Fitting an antibody Fv to the surface of Pcc1

How do you grip a protein surface where oily side chains, charged groups and bare backbone lie side by side? Covering hydrocarbon is generally favorable, but every polar group that loses its water needs a new partner. That is the problem posed by this patch of helix, strand and loop on Pcc1, a subunit of the KEOPS complex.

Here is the target: MDQSAREVLLYGDDRMAVTSTNDSAATTTAVVTIRIPCGADGDLVTDAEERLSRVKDVNSVTIDKLHSIDPNLSATVITIEITLHWTATMTDEEISDRLAEVSGLESVQWAE

And here is the starting Fv: VH: EVQLVESGGGLVKPGGSLRLSCAASGFTFSNYWMHWVRQTPEKRLEWVATINPDGSKTYFPDSVKGRFTISRDNAKNSLYLQMNSLRAEDTAVYYCARDYGEGEGSIPIAMDVWGQGTTVTVSS VL: DIVMTQTPLSLSVTPGQPASISCKSSQRVTYSNGILIVNWYLQKPGQSPQLLIYYVYFRDSGVPDRFSGSGSGTDFTLKISRVEAEDVGVYYCMQILQGLATFGGGTKVEIK

Predicted complex (target, then binder):
């Protein structure tokens, strides 16, 4: 009964995935720590959003919360809660590989 | 539940001193920046002091600098405001507030939890 | 000293109608590296202030999505898309720059 992508499936045809028909992909919610070097232009939160949005297979990024701002001499580290909307369903290994390409990303904690 | 409870307000003559206390509960007090904010009889809000989690950094506006001292006792989950050389314009409701930002490395971001306040009246 | 000037000083709104409150700083409130801390608080009658919006545009937990914040430079705005009776009170903007905080003078919102 309770069908996310695959069970709703079945709203006319059980084999049809919701993500394939609604531009919606699997999502990842996480708390991430991103280092932004000193001298960067613009708002730090916007810079972090742009870095995350450049990740391969990311359809969109939502920044849900700002948890902390840790400035130091060479950079500012921010901790944000994010939702990534993928263009396709992703495995945990694929997600880790994609996030490894984010410039300045220092840590990821998966949210429930 | 997260709570902050202020105490120690009262009536005091100009030039006098008063010590305010704030008891914290429901959260790990030692992780948070803390603030004192006052509300004047005209309902203006004025920030008066900030202290970082371990108590090593404090901040004050010029209006109270040198007269007020902020301190904390993390073992007792308590925040303090020592007010000396009080003036009529220090008359206000004094609030204790927790900052949203966690940890020694973070800067203050916002005051997300407030107490109910304690009233200080400075009058001849 | 940074002065935060709010307009209007008071606002009388028909229930269900939008409201907009402006806050203007006497100088830029941006740290180097793009950190911009401007917050909004509501004080309902007989209560302590409560946080509504932090870091210009993030809603605090439990704040309805009819509240939104925006702004940059010296000009900041709080909008309420549909004012409800529970929104009555005094609204204060606040900024933090290099550990020093300043509140606006307040905007009283009433239902007419």
């Amino acid at each position: 009964m309770d069908q996310s992508a695959r069970e709703v499936l079945l709203y006319g045809d059980d084999r049809m995935a919701v993500t394939s028909t609604n531009d919606s992909a699997a999502t990842t919610t996480a708390v991430v720590t991103i280092r932004i070097p000193c001298g960067a232009d613009g708002d730090l939160v916007t810079d972090a959003e742009e870095r995350l949005s450049r990740v391969k297979d990311v359809n969109s990024v939502t920044i849900d919360k700002l948890h902390s701002i840790d400035p130091n001499l060479s950079a500012t580290v921010i901790t944000i809660e994010i939702t990534l909307h993928w263009t396709a369903t992703m495995t945990d290994e694929e997600i880790s590989d994609r996030l490894a390409e984010v410039s300045g990303l220092e840590s990821v904690q998966w949210a429930e | 539940e997260v709570q902050l409870v202020e105490s120690g307000g009262g009536l005091v003559k100009p030039g006098g001193s008063l010590r305010l206390s704030c008891a914290a509960s429901g959260f790990t007090f030692s992780n948070y920046w803390m603030h004192w904010v006052r509300q004047t009889p005209e309902k203006r809000l004025e920030w008066v002091a900030t202290i970082n989690p371990d108590g090593s950094k404090t901040y004050f506006p010029d209006s109270v600098k040198g007269r007020f001292t902020i301190s904390r006792d993390n073992a007792k989950n308590s925040l303090y405001l020592q007010m000396n050389s009080l003036r009529a314009e220090d008359t206000a409701v004094y609030y204790c507030a927790r900052d949203y930002g966690e940890g020694e490395g973070s800067i203050p971001i916002a005051m997300d939890v407030w107490g109910q306040g304690t009233t200080v009246t400075v009058s001849s | 000293d940074i002065v935060m000037t709010q307009t209007p000083l008071s606002l009388s709104v028909t229930p269900g109608q939008p409201a907009s409150i402006s806050c203007k700083s006497s100088q830029r409130v941006t740290y180097s590296n793009g950190i911009l801390i401007v917050n909004w608080y509501l004080q309902k009658p007989g209560q302590s202030p409560q946080l509504l919006i932090y870091y210009v545009y993030f809603r605090d937990s439990g704040v309805p999505d009819r509240f939104s914040g925006s702004g940059s430079g010296t000009d900041f705005t709080l909008k309420i898309s549909r004012v409800e009776a529970e929104d009555v009170g005094v609204y204060y903007c606040m900024q933090i720059l290099q550990g020093l905080a300043t509140f606006g003078g307040g905007t009283k919102v009433e239902i007419k």

The interfaces are generated by a model and the effects on binding are predicted from them, so nothing here is measured. Numbering runs sequentially along each chain. Binder residues always carry VH or VL, and all others belong to the target.

At the start, the third VH loop lies along a target strand. VH Tyr100 rests on His67, and VH Ile109 on Ser68 and Ile69. VH Ile107 pairs backbones with Ile69 and covers Pro71, while VH Ser106 adds hydrogen bonds alongside. VL Tyr54, VL Tyr55 and VL Phe58 gather around target Leu66, and VL Ile35 touches Leu44 and Ile69. This is our first working design.

Round one changes VH Ser106 to Arg and VL Phe58 to Asp, and the model finds the variant far less likely to bind. The serine hydrogen-bonds to Asp70 and the Ile69 backbone, while the phenylalanine covers Val45 and the stretch from Ile63 to Leu66. No reliable structure emerges for the variant. Plausibly, arginine crowds a close polar contact, or aspartate puts a charge on a largely oily patch near Asp64.

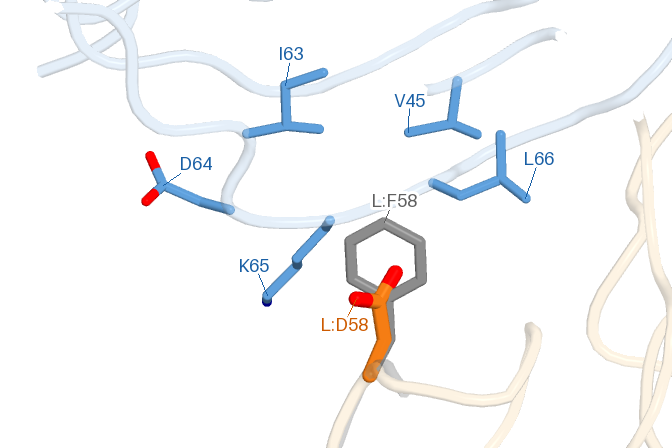
VL Phe58 to Asp, overlaid on the earlier pose near Val45 and Ile63 to Leu66, with the old side chain gray, the new one orange and target residues blue. Throughout, dashed lines are the polar contacts of just the one model drawn; some don't hold up in repeat predictions, and the text doesn't count them.

Round two takes VL Gly34 to Glu and VL Tyr55 to Asn. By the model, binding becomes less likely. The tyrosine hydrogen-bonds to Asp43 and lies against Val45, Leu66 and Ile69, but the shorter asparagine keeps only Leu66. VL Tyr57 also loses its hydrogen bond to Asp43. The glutamate, replacing a glycine that just grazes the target, finds no lasting partner to compensate.

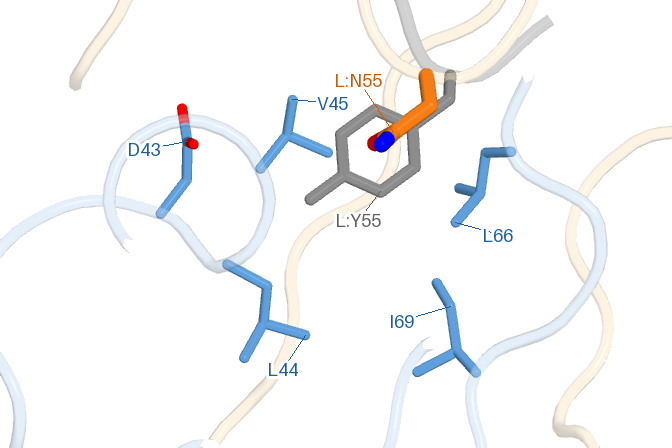
VL Tyr55 to Asn, with target Asp43, Val45, Leu66 and Ile69.

Next come VH Tyr100 to Ile and VL Tyr54 to Trp, a pair predicted to be far less likely to bind. The first removes the ring on His67. The second replaces a framework tyrosine that touches Leu66 and hydrogen-bonds to its backbone. The larger indole may fit poorly there, but the variant cannot be placed with confidence, and either change could be responsible.

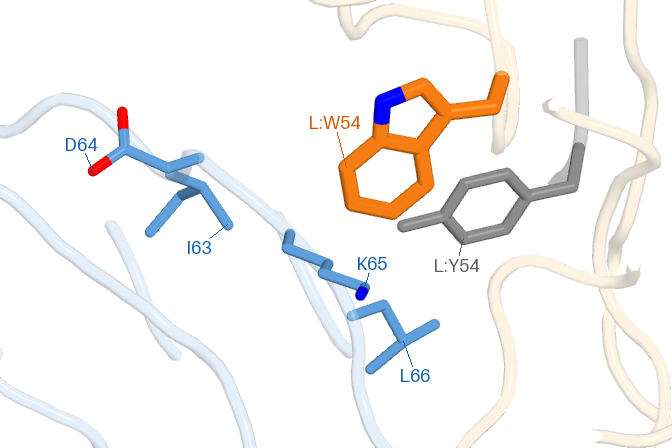
VL Tyr54 to Trp, beside target Ile63 to Leu66.

In round four, VH Glu102 to Asn accompanies VL Tyr54 to Phe. The modelled chance of binding falls sharply. Phenylalanine still touches Leu66 but has no hydroxyl for its backbone, and asparagine gives up the glutamate's faint contact with His67 and Ser68. VH Ser106 also loses its bond to Ile69, and VH Ile109 leaves Ser68, which suggests a loosening along the strand.

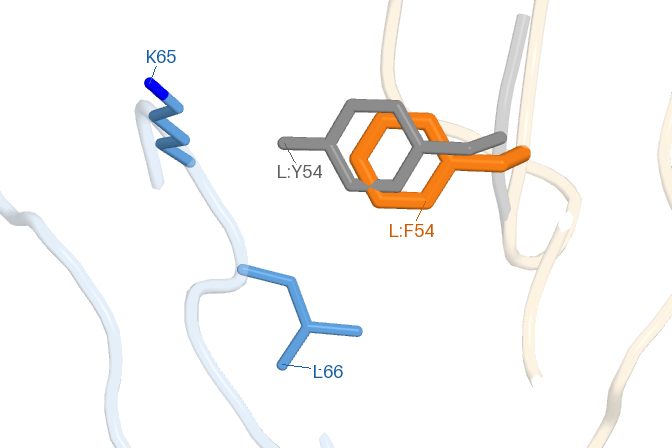
VL Tyr54 to Phe, with target Lys65 and Leu66.

Round five changes VL Gly34 to Ala and VL Tyr55 to Lys, leaving the design far less likely to bind in the model. Lysine could in principle pair with Asp43, but a flexible, charged chain is probably a poor substitute for a ring over Val45, Leu66 and Ile69. With no dependable structure, we cannot exclude a cost from the alanine.

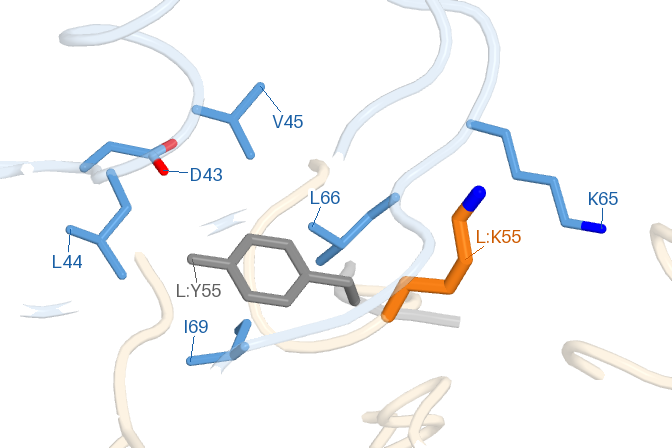
VL Tyr55 to Lys, among target Asp43, Val45, Leu66 and Ile69.

Now take VL Tyr54 to Val with VL Tyr57 to Lys. The model rates this about as likely to bind as the working design, which we keep. Valine loses the tyrosine's hold on Leu66, while lysine trades the hydrogen bond to Asp43 for a salt bridge with Glu49. VH Tyr100 and VH Ile109 move onto Leu66, though VL Phe58 slips off Asp64 and Lys65. Gains seem to offset losses, so neither tyrosine is indispensable.

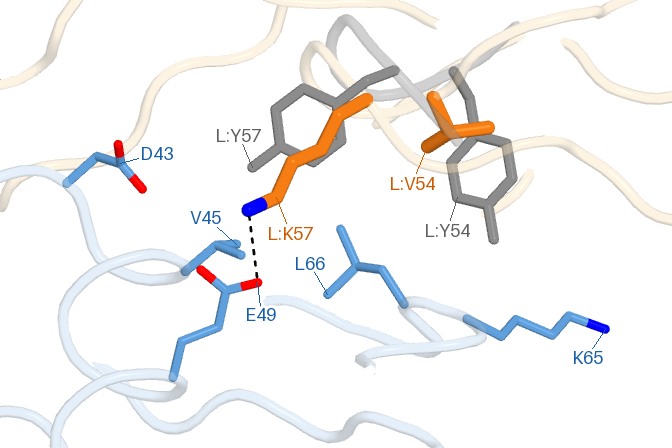
VL Tyr54 to Val and VL Tyr57 to Lys, with target Asp43, Glu49 and Leu66.

Round seven tries VL Tyr55 to Trp and VL Tyr57 to Phe. Binding is predicted to be far less likely. Both positions stay aromatic, but both lose the hydroxyl that bonds to Asp43, and the model settles on no clear arrangement. Rings alone may not satisfy that carboxylate, or tryptophan may simply be too bulky.

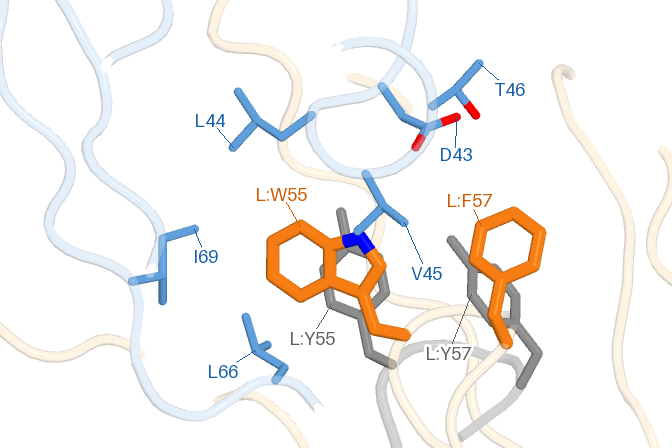
VL Tyr55 to Trp and VL Tyr57 to Phe, near target Asp43, Val45 and Leu66.

Round eight changes VH Tyr100 to Leu and VL Phe58 to Leu. This variant is more likely to bind, by the model, and becomes the working design. Each leucine actually does less than the ring it replaces: VH Leu100 only brushes Lys65 to His67, and VL Leu58 keeps just Ile63 and Leu66. The gains appear nearby. VH Glu102 now pairs backbones with His67 and makes a further hydrogen bond to it, and VH Ile109 reaches Leu66. Smaller side chains may let the VH loop settle against the strand, though we cannot credit either leucine alone.

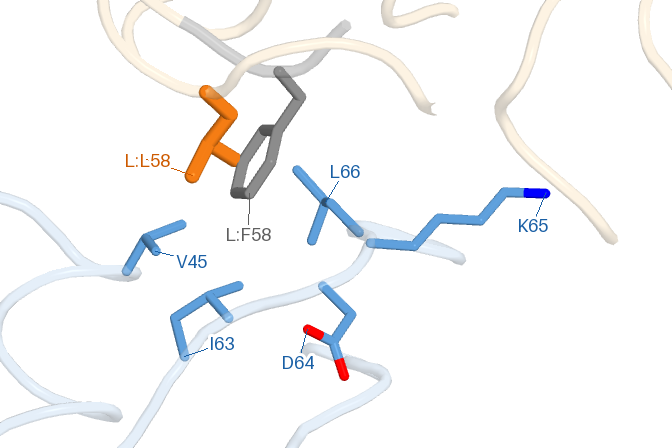
VL Phe58 to Leu, with target Val45 and Ile63 to Leu66.

With both leucines in place, round nine takes VH Tyr32 to His and VL Asn33 to Gly. The model judges binding far less likely. In the working design, the asparagine hydrogen-bonds to Thr76 and the tyrosine has no stable contact. Glycine removes that side chain and may slacken its loop, while histidine could act indirectly. The variant's structure is too uncertain to decide.

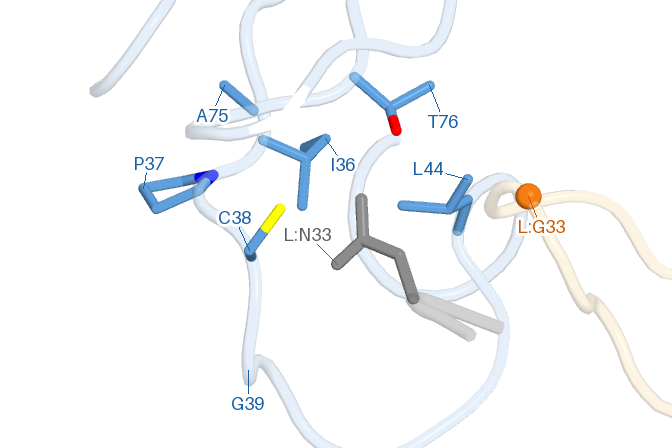
VL Asn33 to Gly, overlaid on the earlier pose near target Cys38, Leu44 and Thr76.

Round ten combines VH Ser106 to Asp with VL Tyr55 to Phe, and the predicted likelihood of binding drops steeply. There is no trustworthy pose, but chemistry offers two explanations. Aspartate brings negative charge to a position that contacts Asp70, and phenylalanine lacks the hydroxyl that serves Asp43.

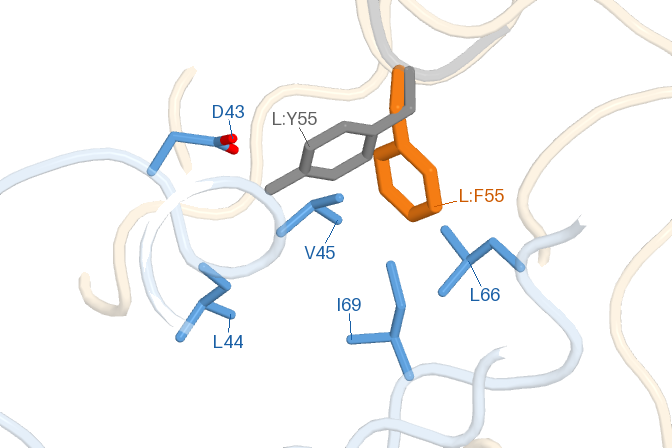
VL Tyr55 to Phe, overlaid on the earlier pose with target Asp43, Val45, Leu66 and Ile69.

Round eleven pairs VH Ser106 to Thr with VL Asn33 to Asp. The model finds binding more likely, and both changes carry forward. Threonine rests against Ser68 and Ile69 without the serine's hydrogen bonds, and aspartate touches Cys38 in place of the bond to Thr76. VL Tyr55 gains a hydrogen bond to the Leu44 backbone, while VH Glu102 loses one to His67. This mixed exchange does not clearly explain the gain.

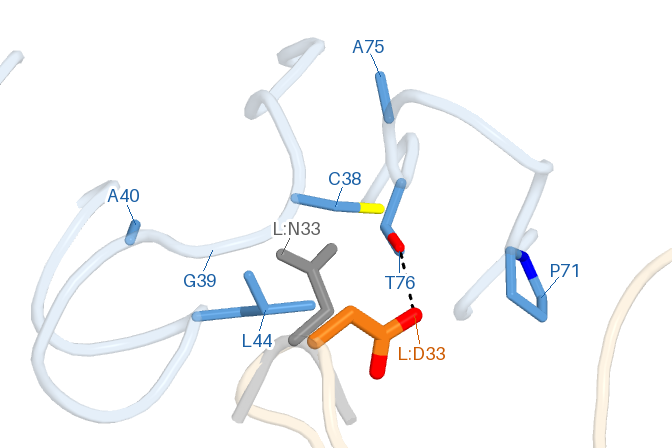
VL Asn33 to Asp, near target Cys38, Leu44 and Thr76.

In round twelve, we have VH Thr106 to Ser and VL Leu36 to Thr. The result is more likely to bind, by the model, and takes over as the working design. Serine recovers its hydrogen bond to the Ile69 backbone, VH Glu102 regains its bond to His67, and VL Tyr55 lets go of the Leu44 backbone. Neither side chain at VL position 36 holds the target steadily, so any effect there is presumably indirect, perhaps through loop shape.

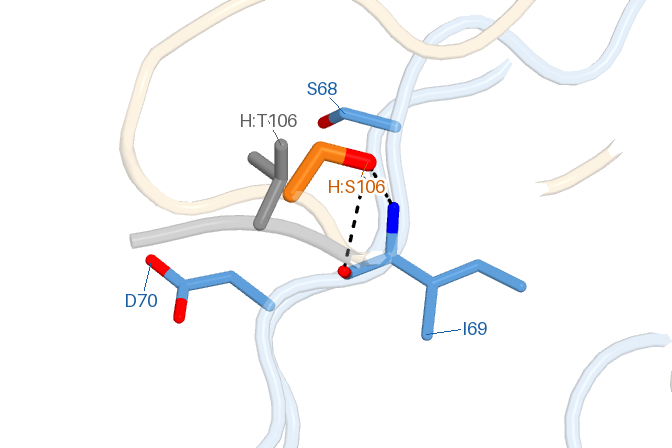
VH Thr106 to Ser, with target Ser68, Ile69 and Asp70.

Round thirteen changes VH Gly105 to Tyr and VH Ile107 to Leu. The predicted chance of binding is essentially unchanged, so the working design stays. Leucine preserves the backbone pairing with Ile69 and the packing against Ile69 and Pro71. Tyrosine, for all its size, only skims Ile69 to Pro71, just as glycine does.

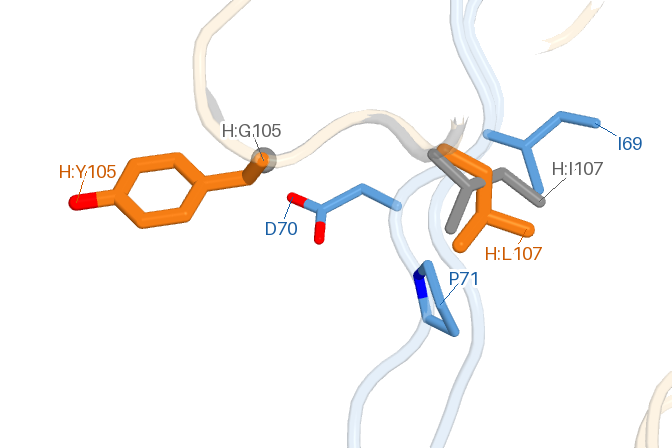
VH Gly105 to Tyr and VH Ile107 to Leu beside target Ile69 to Pro71, with the old binder overlaid on the new pose.

Then come VH Leu100 to Phe and VL Tyr57 to Gln, which the model finds less likely to bind. Phenylalanine touches Lys65, as the leucine by now does, but VH Glu102 loses its hydrogen bonds to His67 and VH Ser106 leaves Ser68. Glutamine drops the tyrosine's hold on Asp43. The cost could come from either side of the interface.

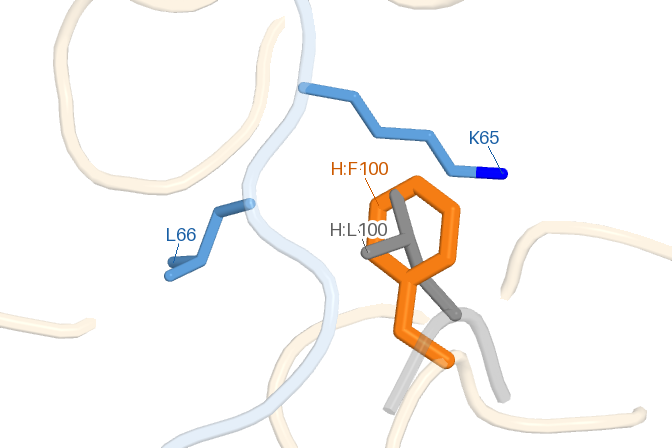
VH Leu100 to Phe, with target Lys65 and Leu66.

Round fifteen takes VH Glu102 to Gln and VL Gly34 to Ile. Binding is about equally likely in the model, and neither change is kept. Isoleucine retains the backbone pairing that the glycine now makes with Leu44 and adds packing against Asp41, Gly42 and Leu44. Glutamine, however, loses the bonds to His67, and VH Ser106 comes away from Ser68 and Ile69. One loop appears to gain what the other gives up.

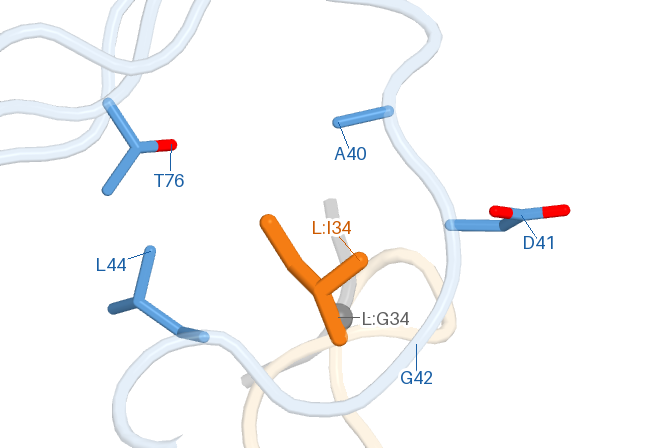
VL Gly34 to Ile, near target Asp41, Gly42 and Leu44.

Round sixteen brings VL Ile35 to Arg and VL Tyr54 to Trp. By the model, this design is far less likely to bind. The isoleucine sits against Leu44 and Ile69, an oily setting that probably suits arginine poorly, and tryptophan again removes the hydroxyl bonded to the Leu66 backbone. No convincing pose is available to separate the two.

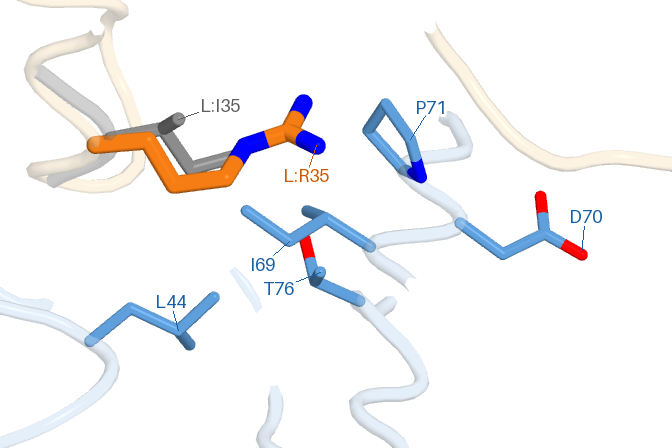
VL Ile35 to Arg, overlaid on the earlier pose near target Leu44, Ile69 and Pro71.

Round seventeen changes VH Leu100 to Trp and VL Tyr55 to His, making binding less likely in the prediction. Tryptophan keeps the Lys65 contact and adds a hydrogen bond to the Leu66 backbone. Histidine holds Asp43, Val45 and Leu66 but falls short of Ile69. Meanwhile VH Ile109 leaves Leu66, and VH Glu102 loses its backbone pairing with His67, hinting again that a ring at VH position 100 keeps the loop from seating.

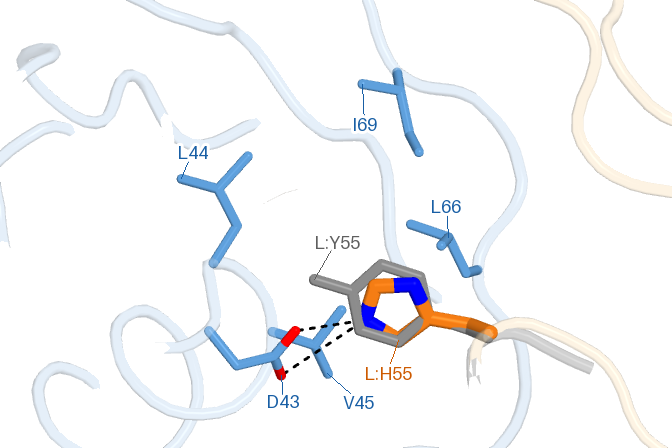
VL Tyr55 to His, with target Asp43, Val45, Leu66 and Ile69.

The best of the series is therefore the design from round twelve, which the model rates far more likely to bind than the start, with a confidently predicted interface. It carries VH Tyr100 to Leu, VL Asn33 to Asp, VL Leu36 to Thr and VL Phe58 to Leu.

Here is its sequence: VH: EVQLVESGGGLVKPGGSLRLSCAASGFTFSNYWMHWVRQTPEKRLEWVATINPDGSKTYFPDSVKGRFTISRDNAKNSLYLQMNSLRAEDTAVYYCARDLGEGEGSIPIAMDVWGQGTTVTVSS VL: DIVMTQTPLSLSVTPGQPASISCKSSQRVTYSDGITIVNWYLQKPGQSPQLLIYYVYLRDSGVPDRFSGSGSGTDFTLKISRVEAEDVGVYYCMQILQGLATFGGGTKVEIK

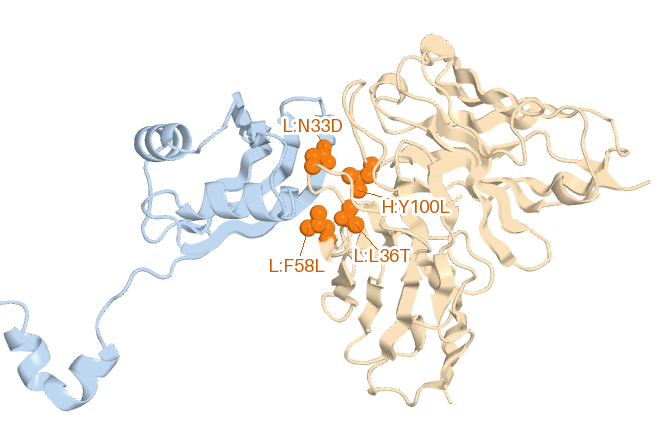
The whole final complex, with the target pale blue, the binder pale orange and the side chains that differ from the start as orange spheres.

So what does this target want? The changes all come in pairs, so lessons about single positions are inferences. The predictions favor a VH loop that hydrogen-bonds along the target strand, with VH Glu102 at His67 and VH Ser106 and VH Ile107 at Ile69. Around those bonds they favor aliphatic side chains: isoleucine or leucine at VH position 107, VH Ile109 over Leu66 and Ile69, VL Ile35 against Leu44, and leucines in place of rings at VH position 100 and VL position 58. VL Asp33 and VL Thr36 belong to the favored combination, for reasons the contacts leave unclear.

Where polar and oily groups meet, the predictions favor tyrosine. VL Tyr55 bonds to Asp43 while covering Val45, Leu66 and Ile69, and every variant that replaces it fares worse. VL Tyr54 and VL Tyr57 are worth keeping too, although valine and lysine together can stand in for them. What the predictions disfavor is new charge on the oily patches or at VH position 106, tryptophan in place of these VL tyrosines, and the loss of a hydrogen bond with nothing gained in return.